# Designing a nanobody against a DUF3227 protein

An arginine in a short loop between helices marks this site on a DUF3227 domain-containing protein from the TACK group of archaea. The binder is a 122-residue nanobody.

Target sequence: MEYSTLRKVIKDSIESGLSVLGDGPKDAIITHFLKRYRLRSLEDVAEYSKEFEEFLKLVFGAGAMYLLKAIVKKMFENLDLEYISTEMSFSEAVSEVRKMVKPIR

Starting binder: QVQLQESGGGLVQAGGSLRLSCAVSGSISNLDSVGWYRQAPGKQREFVASITTSGTTRYRDSVKGRFTISRDNAKNTVYLQMNSLKPEDTAVYYCNALVQNEVIPVISDDYWGQGTQVTVSS

Here is the predicted structure of the unmutated complex.
Amino acid sequence: MEYSTLRKVIKDSIESGLSVLGDGPKDAIITHFLKRYRLRSLEDVAEYSKEFEEFLKLVFGAGAMYLLKAIVKKMFENLDLEYISTEMSFSEAVSEVRKMVKPIR
Amino acid sequence: QVQLQESGGGLVQAGGSLRLSCAVSGSISNLDSVGWYRQAPGKQREFVASITTSGTTRYRDSVKGRFTISRDNAKNTVYLQMNSLKPEDTAVYYCNALVQNEVIPVISDDYWGQGTQVTVSS
């Protein structure tokens, strides 16, 4: 898998997981996250997964766990991976899937 | 209300150095970070470097090892030391401050300076 493909999967998984909030709140969360961390795109969460996790916790407190788990589940589904849900944080899950990136040829 | 003043731009030959300054003033008690951006003619503004109030730095890949961002808390001034300059570094450099909103802290208010020209001749 190319790294650019993984970055797009992470972006799409975040958008899908946040869609349960409705388009307005989803768009607001994304806008303010990107601004706060000076990022251009949700694809950058591939490299800033801890910051994204911290931002959702800032917005939702303990409730962020449910959203983060939904995003991880979607990410594994989009990668055709067996979902391992009970002990892996969002940033740990991103780190694990990054190990699947092919070396540059 | 926050005000930013860039300085230190100019004309320099390739391989040379410049130090940009961004003086930050006004209501800065909730200042989160200061960043440098640049914009070449006909191109979109791009991120260069940032520093948080805790001292955490981040750099665009193309400037890592050549540029260093630092902060002088006593002067409320952020510096961008630019070494080994290349013609592709030619741009107007802008300073940006992010300040956490006092009412809704997840919201960041941003402020921009006027920019300072950096020209690197070959």

Every structure and every effect on binding here is a computational prediction, not a measurement. Numbering runs sequentially along each chain, without an antibody scheme.

That arginine, target R38, initially hydrogen-bonds with binder S33, Y37, R58 and N96. Each design edits the incumbent, the best binder so far. Edited residues always belong to the binder, and the residues they touch to the target.

## 1. D32A/S33G

In CDR1, D32 grazes target R36 and S33 hydrogen-bonds to R38. Is D32A/S33G an improvement? No, it is predicted to be on par, so the start stays. A32 packs against R36 while G33 loses the R38 bonds, perhaps an even trade.

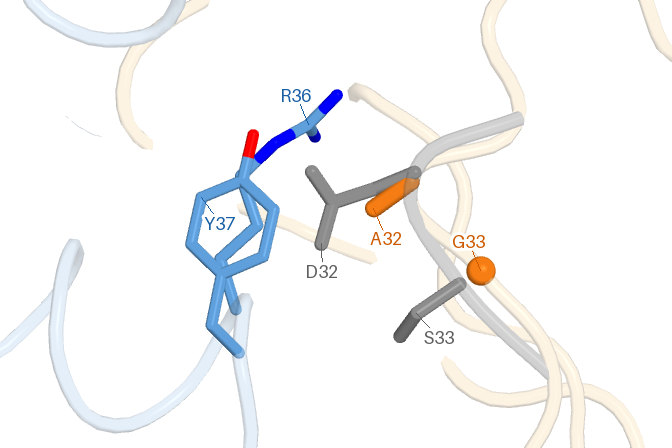
D32A/S33G near target R36 and Y37, with the old binder overlaid on the new pose, old side chains gray, new ones orange and target residues blue. The close-ups each come from a single predicted structure, whose polar contacts are dashed; a bond that most other predictions lack is treated as absent in the text.

## 2. S33Y/L98W/V106L

S33 bonds to target R38; in CDR3, L98 touches K35, R36 and R38, and V106 meets hydrophobic F55, L58 and V59. Is S33Y/L98W/V106L expected to enhance or reduce affinity? To reduce it sharply. No reliable pose emerges; three larger side chains may crowd the interface.

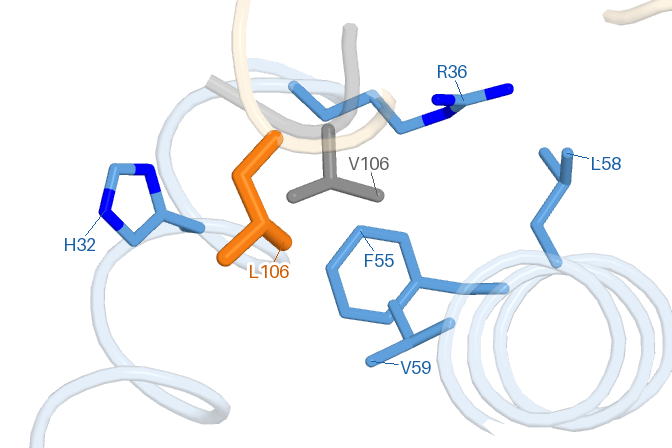
V106L beside target H32, R36, F55, L58 and V59.

## 3. G35S/R58H/I107D/D110I

G35 (CDR1) grazes target R38, and R58 (CDR2) contacts Y37, R38 and Y48. In CDR3, I107 touches H32 and D110 salt-bridges K35. Does G35S/R58H/I107D/D110I retain, exceed or fall short of the incumbent's binding? It is predicted to fall far short. Its placement is uncertain, possibly because several contacts are disturbed together.

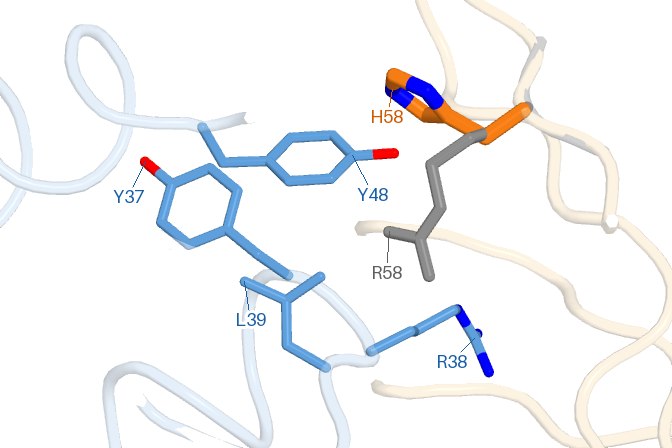
R58H overlaid on the earlier pose, near target Y37, R38, L39 and Y48.

## 4. P105D/D110N

CDR3's P105 brushes target R36, and D110 pairs with K35. After P105D/D110N, does the nanobody bind more or less avidly? Much less, the prediction suggests. No dependable pose shows why, though losing proline's rigidity or aspartate's charge could matter.

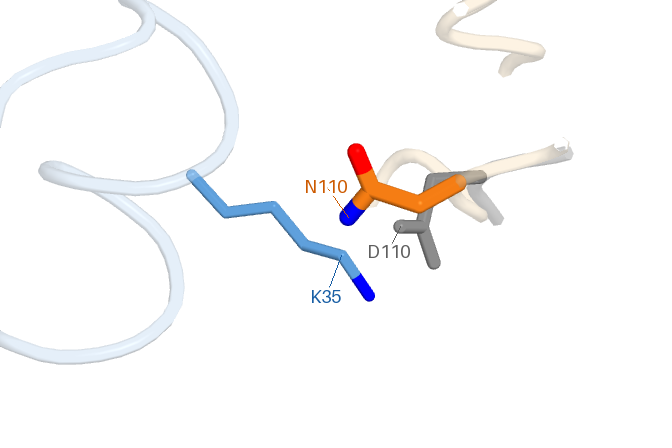
D110N overlaid on the earlier pose, beside target K35.

## 5. D32L/T53S/D110E

D32 grazes target R36, CDR2's T53 has no steady partner, and D110 pairs with K35. Does D32L/T53S/D110E affect binding? It seems to: predicted binding improves, and this becomes the incumbent.

L32 packs against R36, which gains a hydrogen bond from binder Q100. E110 touches K35 without the salt bridge, and binder I107 loosens from H32. Leucine against arginine's hydrocarbon stem may help, though no edit is isolated.

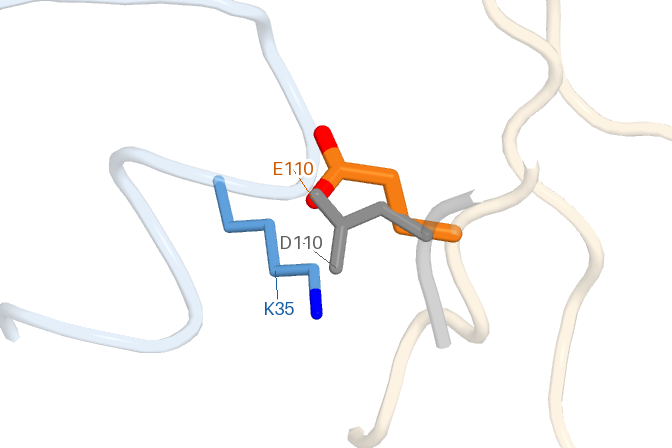
D110E beside target K35.

## 6. L32F/V34Y/G35F/E110K

L32 rests against target R36, CDR1's V34 and G35 skim R38, and E110 touches K35. Is L32F/V34Y/G35F/E110K an improvement? No, it is a large predicted step backward, without a credible pose. Added bulk and a positive charge may suit this basic stretch poorly.

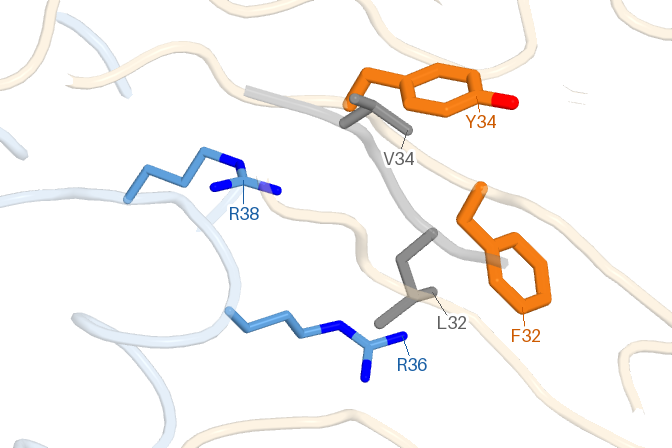
L32F/V34Y overlaid on the earlier pose, near target R36 and R38.

## 7. L32D/S33D/L98V/V106I

L32, S33 and L98 contact target R36 or R38, while V106 meets the hydrophobic patch. Should L32D/S33D/L98V/V106I enhance or reduce affinity? A steep reduction is expected. Removing leucine from R36 might contribute, but without a trustworthy pose the cause remains open.

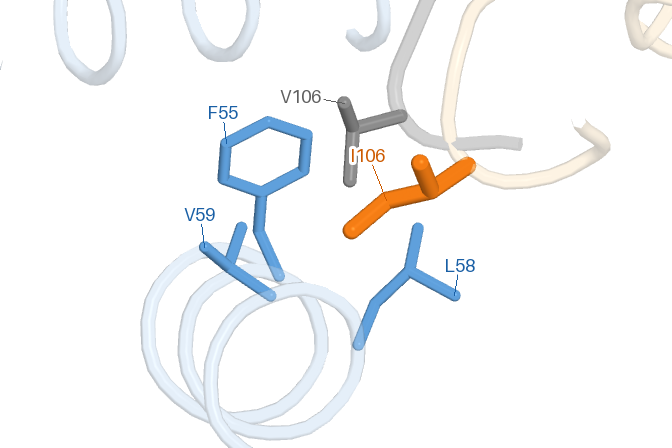
V106I overlaid on the earlier pose, against target F55, L58 and V59.

## 8. V34D/R58Y/N96F/S108L

V34 skims target R38, R58 and CDR3's N96 hydrogen-bond to it, and S108 makes a backbone bond with K35. Does V34D/R58Y/N96F/S108L match, exceed or fall short of the incumbent? Its computed binding falls far short. The pose is unresolved, perhaps because R38 loses polar partners.

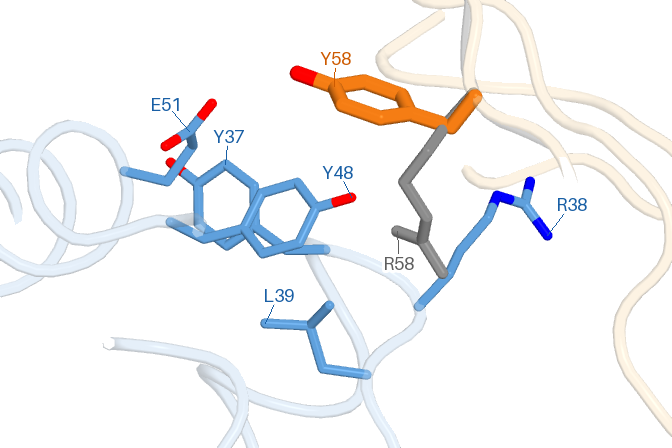
R58Y overlaid on the earlier pose, near target Y37, R38 and Y48.

## 9. R58V/V106A/I107M/S108K

R58 bonds to the target's backbone, V106 covers the hydrophobic patch, I107 brushes H32, and S108 bonds to K35. After R58V/V106A/I107M/S108K, is binding more or less avid? Far less, as modelled, with no convincing placement. Shorter side chains may sacrifice contact, and lysine may repel K35.

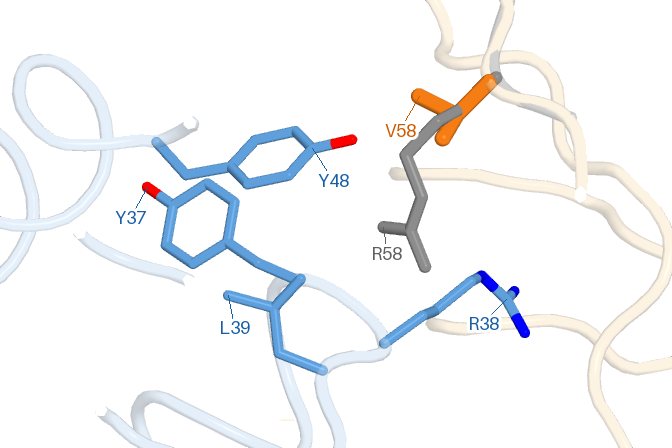
R58V overlaid on the earlier pose, near target Y37, R38, L39 and Y48.

## 10. S54L/V106I

CDR2's S54 has no steady partner, and V106 touches target F55, L58 and V59. Does S54L/V106I affect binding? Apparently so: predicted binding improves, and both edits carry forward.

L54 lies against target K50, E51 and E54, while I106 keeps F55 and L58. Binder T52 gains contacts with target Y37, Y48 and E51 as binder R58 loses several. Leucine plausibly extends the interface, since even charged side chains offer nonpolar stems.

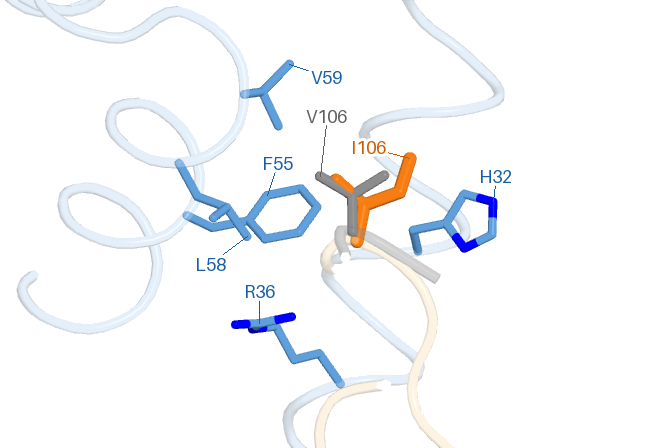
V106I among target H32, R36, F55, L58 and V59.

## 11. S33A/N96D/I106Y/S108D

S33 and N96 bond to target R38, I106 touches F55 and L58, and S108 grazes K35 and R36. Is S33A/N96D/I106Y/S108D an improvement? No, predicted binding drops greatly.

Binder D96 and E110 salt-bridge R38, and D108 pairs with R36. However, A33 loses contact, Y106 makes only glancing contacts, and binder Q100 releases R36. The new charge pairs apparently cannot repay the lost packing and hydrogen bonds.

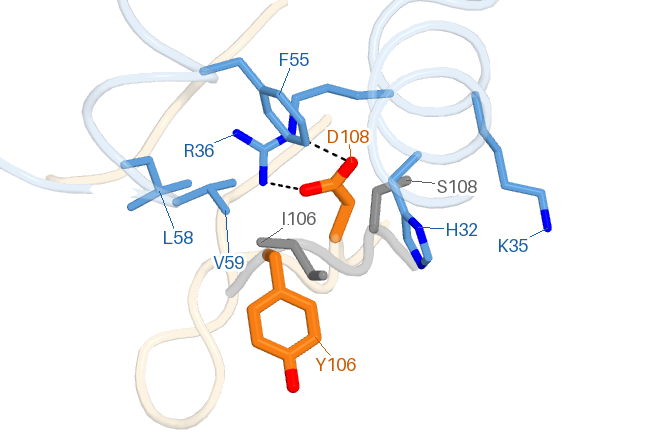
I106Y/S108D near target K35, R36, F55 and L58.

## 12. V34Y/T52V

V34 skims target R38; T52 packs against target Y37, Y48 and E51 and hydrogen-bonds to E51. Is V34Y/T52V expected to raise or lower affinity? To lower it. Y34 still only skims R38, while V52 keeps the packing but loses the bond, suggesting that the hydroxyl matters.

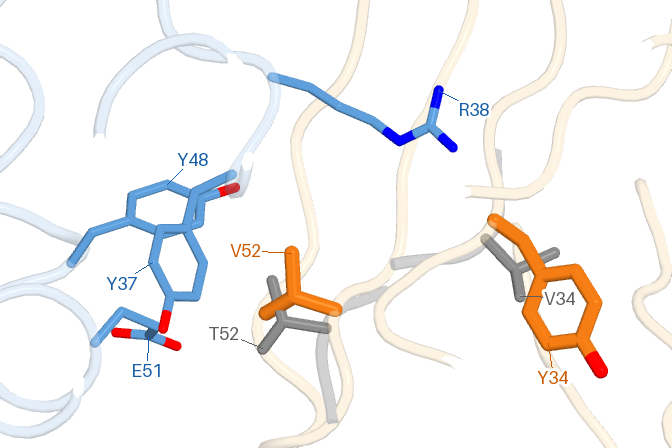
T52V/V34Y near target Y37, R38, Y48 and E51.

## 13. L32A/T52P/L54D

L32 touches target R36, T52 bonds to E51, and L54 lies along K50, E51 and E54. Does L32A/T52P/L54D retain, exceed or fall short of the incumbent's binding? It falls far short in the prediction, with no reliable pose. Proline lacks the hydroxyl, and aspartate may repel the glutamates.

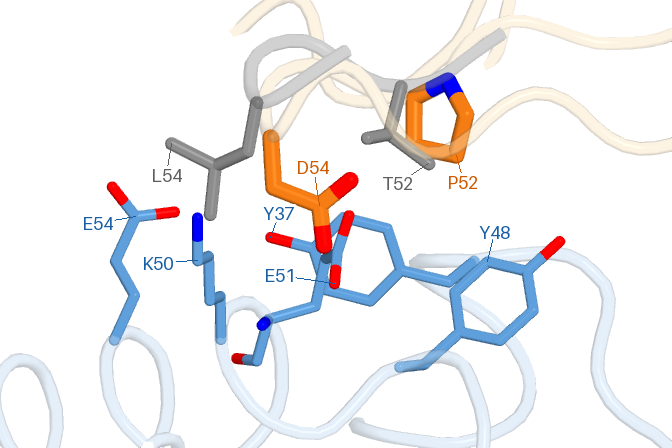
T52P/L54D overlaid on the earlier pose, near target Y37, Y48, K50, E51 and E54.

## 14. L32Y/S50R/L54Y/L98P

L32 meets target R36, CDR2's S50 grazes R38 and Y48, L54 covers K50, E51 and E54, and L98 touches R38. After L32Y/S50R/L54Y/L98P, is binding more or less avid? Less, by prediction.

Y32 shifts to target Y37, P98 meets R36, and Y54 adds a bond to E54. R38 gains a salt bridge from binder E110 but loses hydrogen bonds from binder S33 and N96, possibly because R50 brings a like charge close.

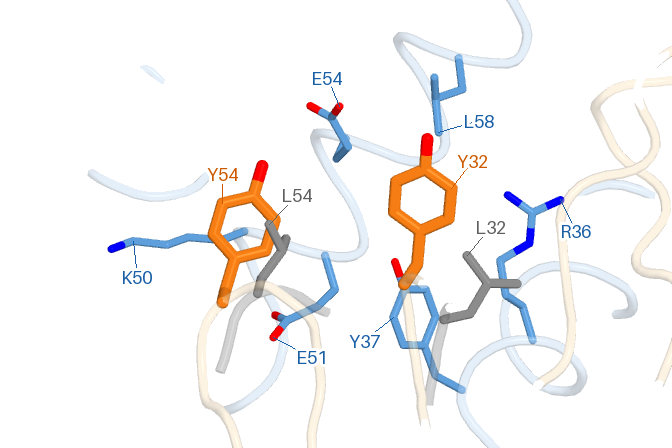
L54Y/L32Y near target R36, Y37, K50, E51 and E54.

## 15. L32F/G35I

L32 touches target R36, and G35 lightly contacts R38. Does L32F/G35I affect binding? It seems to: modelled binding weakens. F32 reaches target R36 and Y37, and I35 presses against R38. Again R38 trades hydrogen bonds from binder S33 and N96 for a bridge to E110, hinting that nearby bulk displaces it.

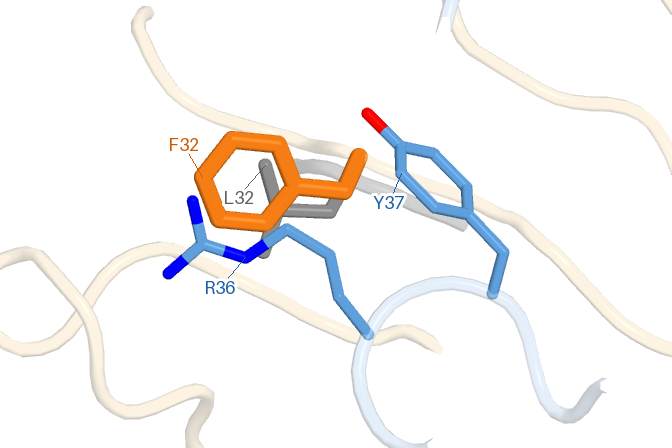
L32F beside target R36 and Y37.

## 16. L32I/T52S

L32 meets target R36, and T52 contacts target Y37, Y48 and E51. Is L32I/T52S an improvement? No, predicted binding is about level, and the incumbent stays. I32 keeps R36 and adds target Y37. S52 loses Y48 but preserves the E51 bond, which may explain the tolerance.

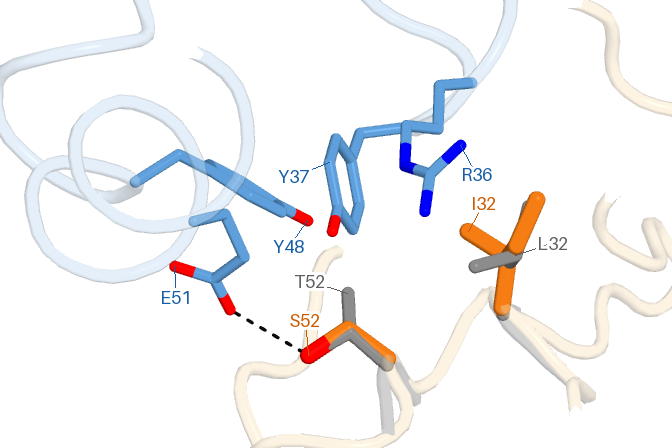
T52S/L32I near target R36, Y37, Y48 and E51.

## 17. S33D/T52S/L98V/Q100E

S33 and L98 contact target R38, T52 bonds to E51, and CDR3's Q100 bonds to R36. Is S33D/T52S/L98V/Q100E expected to enhance or reduce affinity? To enhance it, making this the incumbent.

E100 salt-bridges R36, V98 touches both arginines, and S52 keeps its E51 bond. D33 gives up the R38 bonds and packs against target Y37. The new charge pair may drive the gain, though the four edits cannot be separated. S33D and L98V also appear in the much weaker design 7, so context seems to matter.

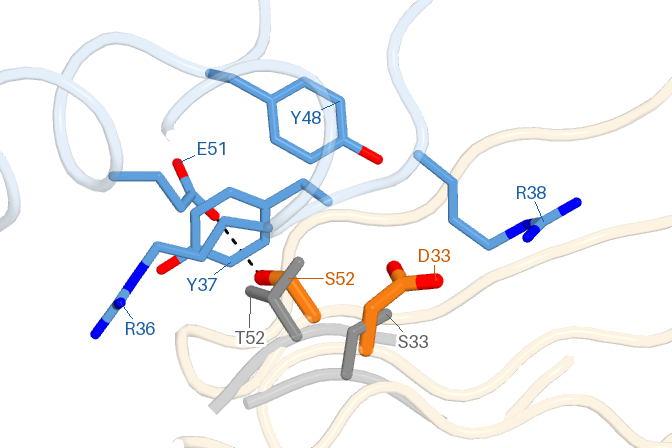
T52S/S33D near target R36, Y37, R38, Y48 and E51.

## 18. L54T/T56S/I106Y

L54 covers target K50, E51 and E54, CDR2's T56 contacts Y48 and E51, and I106 touches H32, F55 and V59. Does L54T/T56S/I106Y match, exceed or fall short of the incumbent? Its predicted binding falls far short. S56 keeps its contacts, but T54 reaches only E51, adding a hydrogen bond, and Y106 only F55. Lost packing is the likely cost.

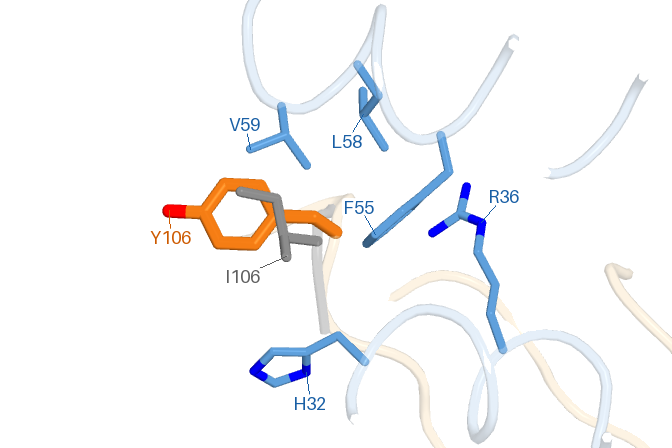
I106Y among target H32, R36, F55, L58 and V59.

## What this target wants

The best binder overall is design 17, predicted to bind far better than the start. It carries D32L/S33D/T52S/T53S/S54L/L98V/Q100E/V106I/D110E.

Final binder: QVQLQESGGGLVQAGGSLRLSCAVSGSISNLLDVGWYRQAPGKQREFVASISSLGTTRYRDSVKGRFTISRDNAKNTVYLQMNSLKPEDTAVYYCNAVVENEVIPIISDEYWGQGTQVTVSS

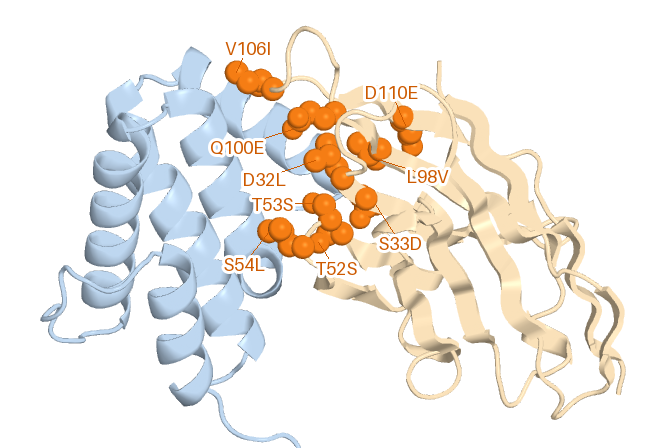
The final complex, with the target pale blue, the binder pale orange and side chains that differ from the start as orange spheres.

The predictions favor an uncrowded, polar setting for target R38, supplied by hydrogen bonds from binder Y37, R58 and N96 and a salt bridge from E110. For target R36, they favor aliphatic side chains at binder positions 32 and 98, with glutamate at 100.

Around target E51, the preferred binder has small hydroxyl side chains at 52 and 56 and leucine at 54. The hydrophobic patch around target F55 suits isoleucine or valine at binder position 106.

The predictions disfavor designs with bulk at binder position 35, positive charge near the target's basic stretch, no hydroxyl at 52, a short polar residue at 54 or tyrosine at 106. Because every design combines edits, each of these preferences remains an inference.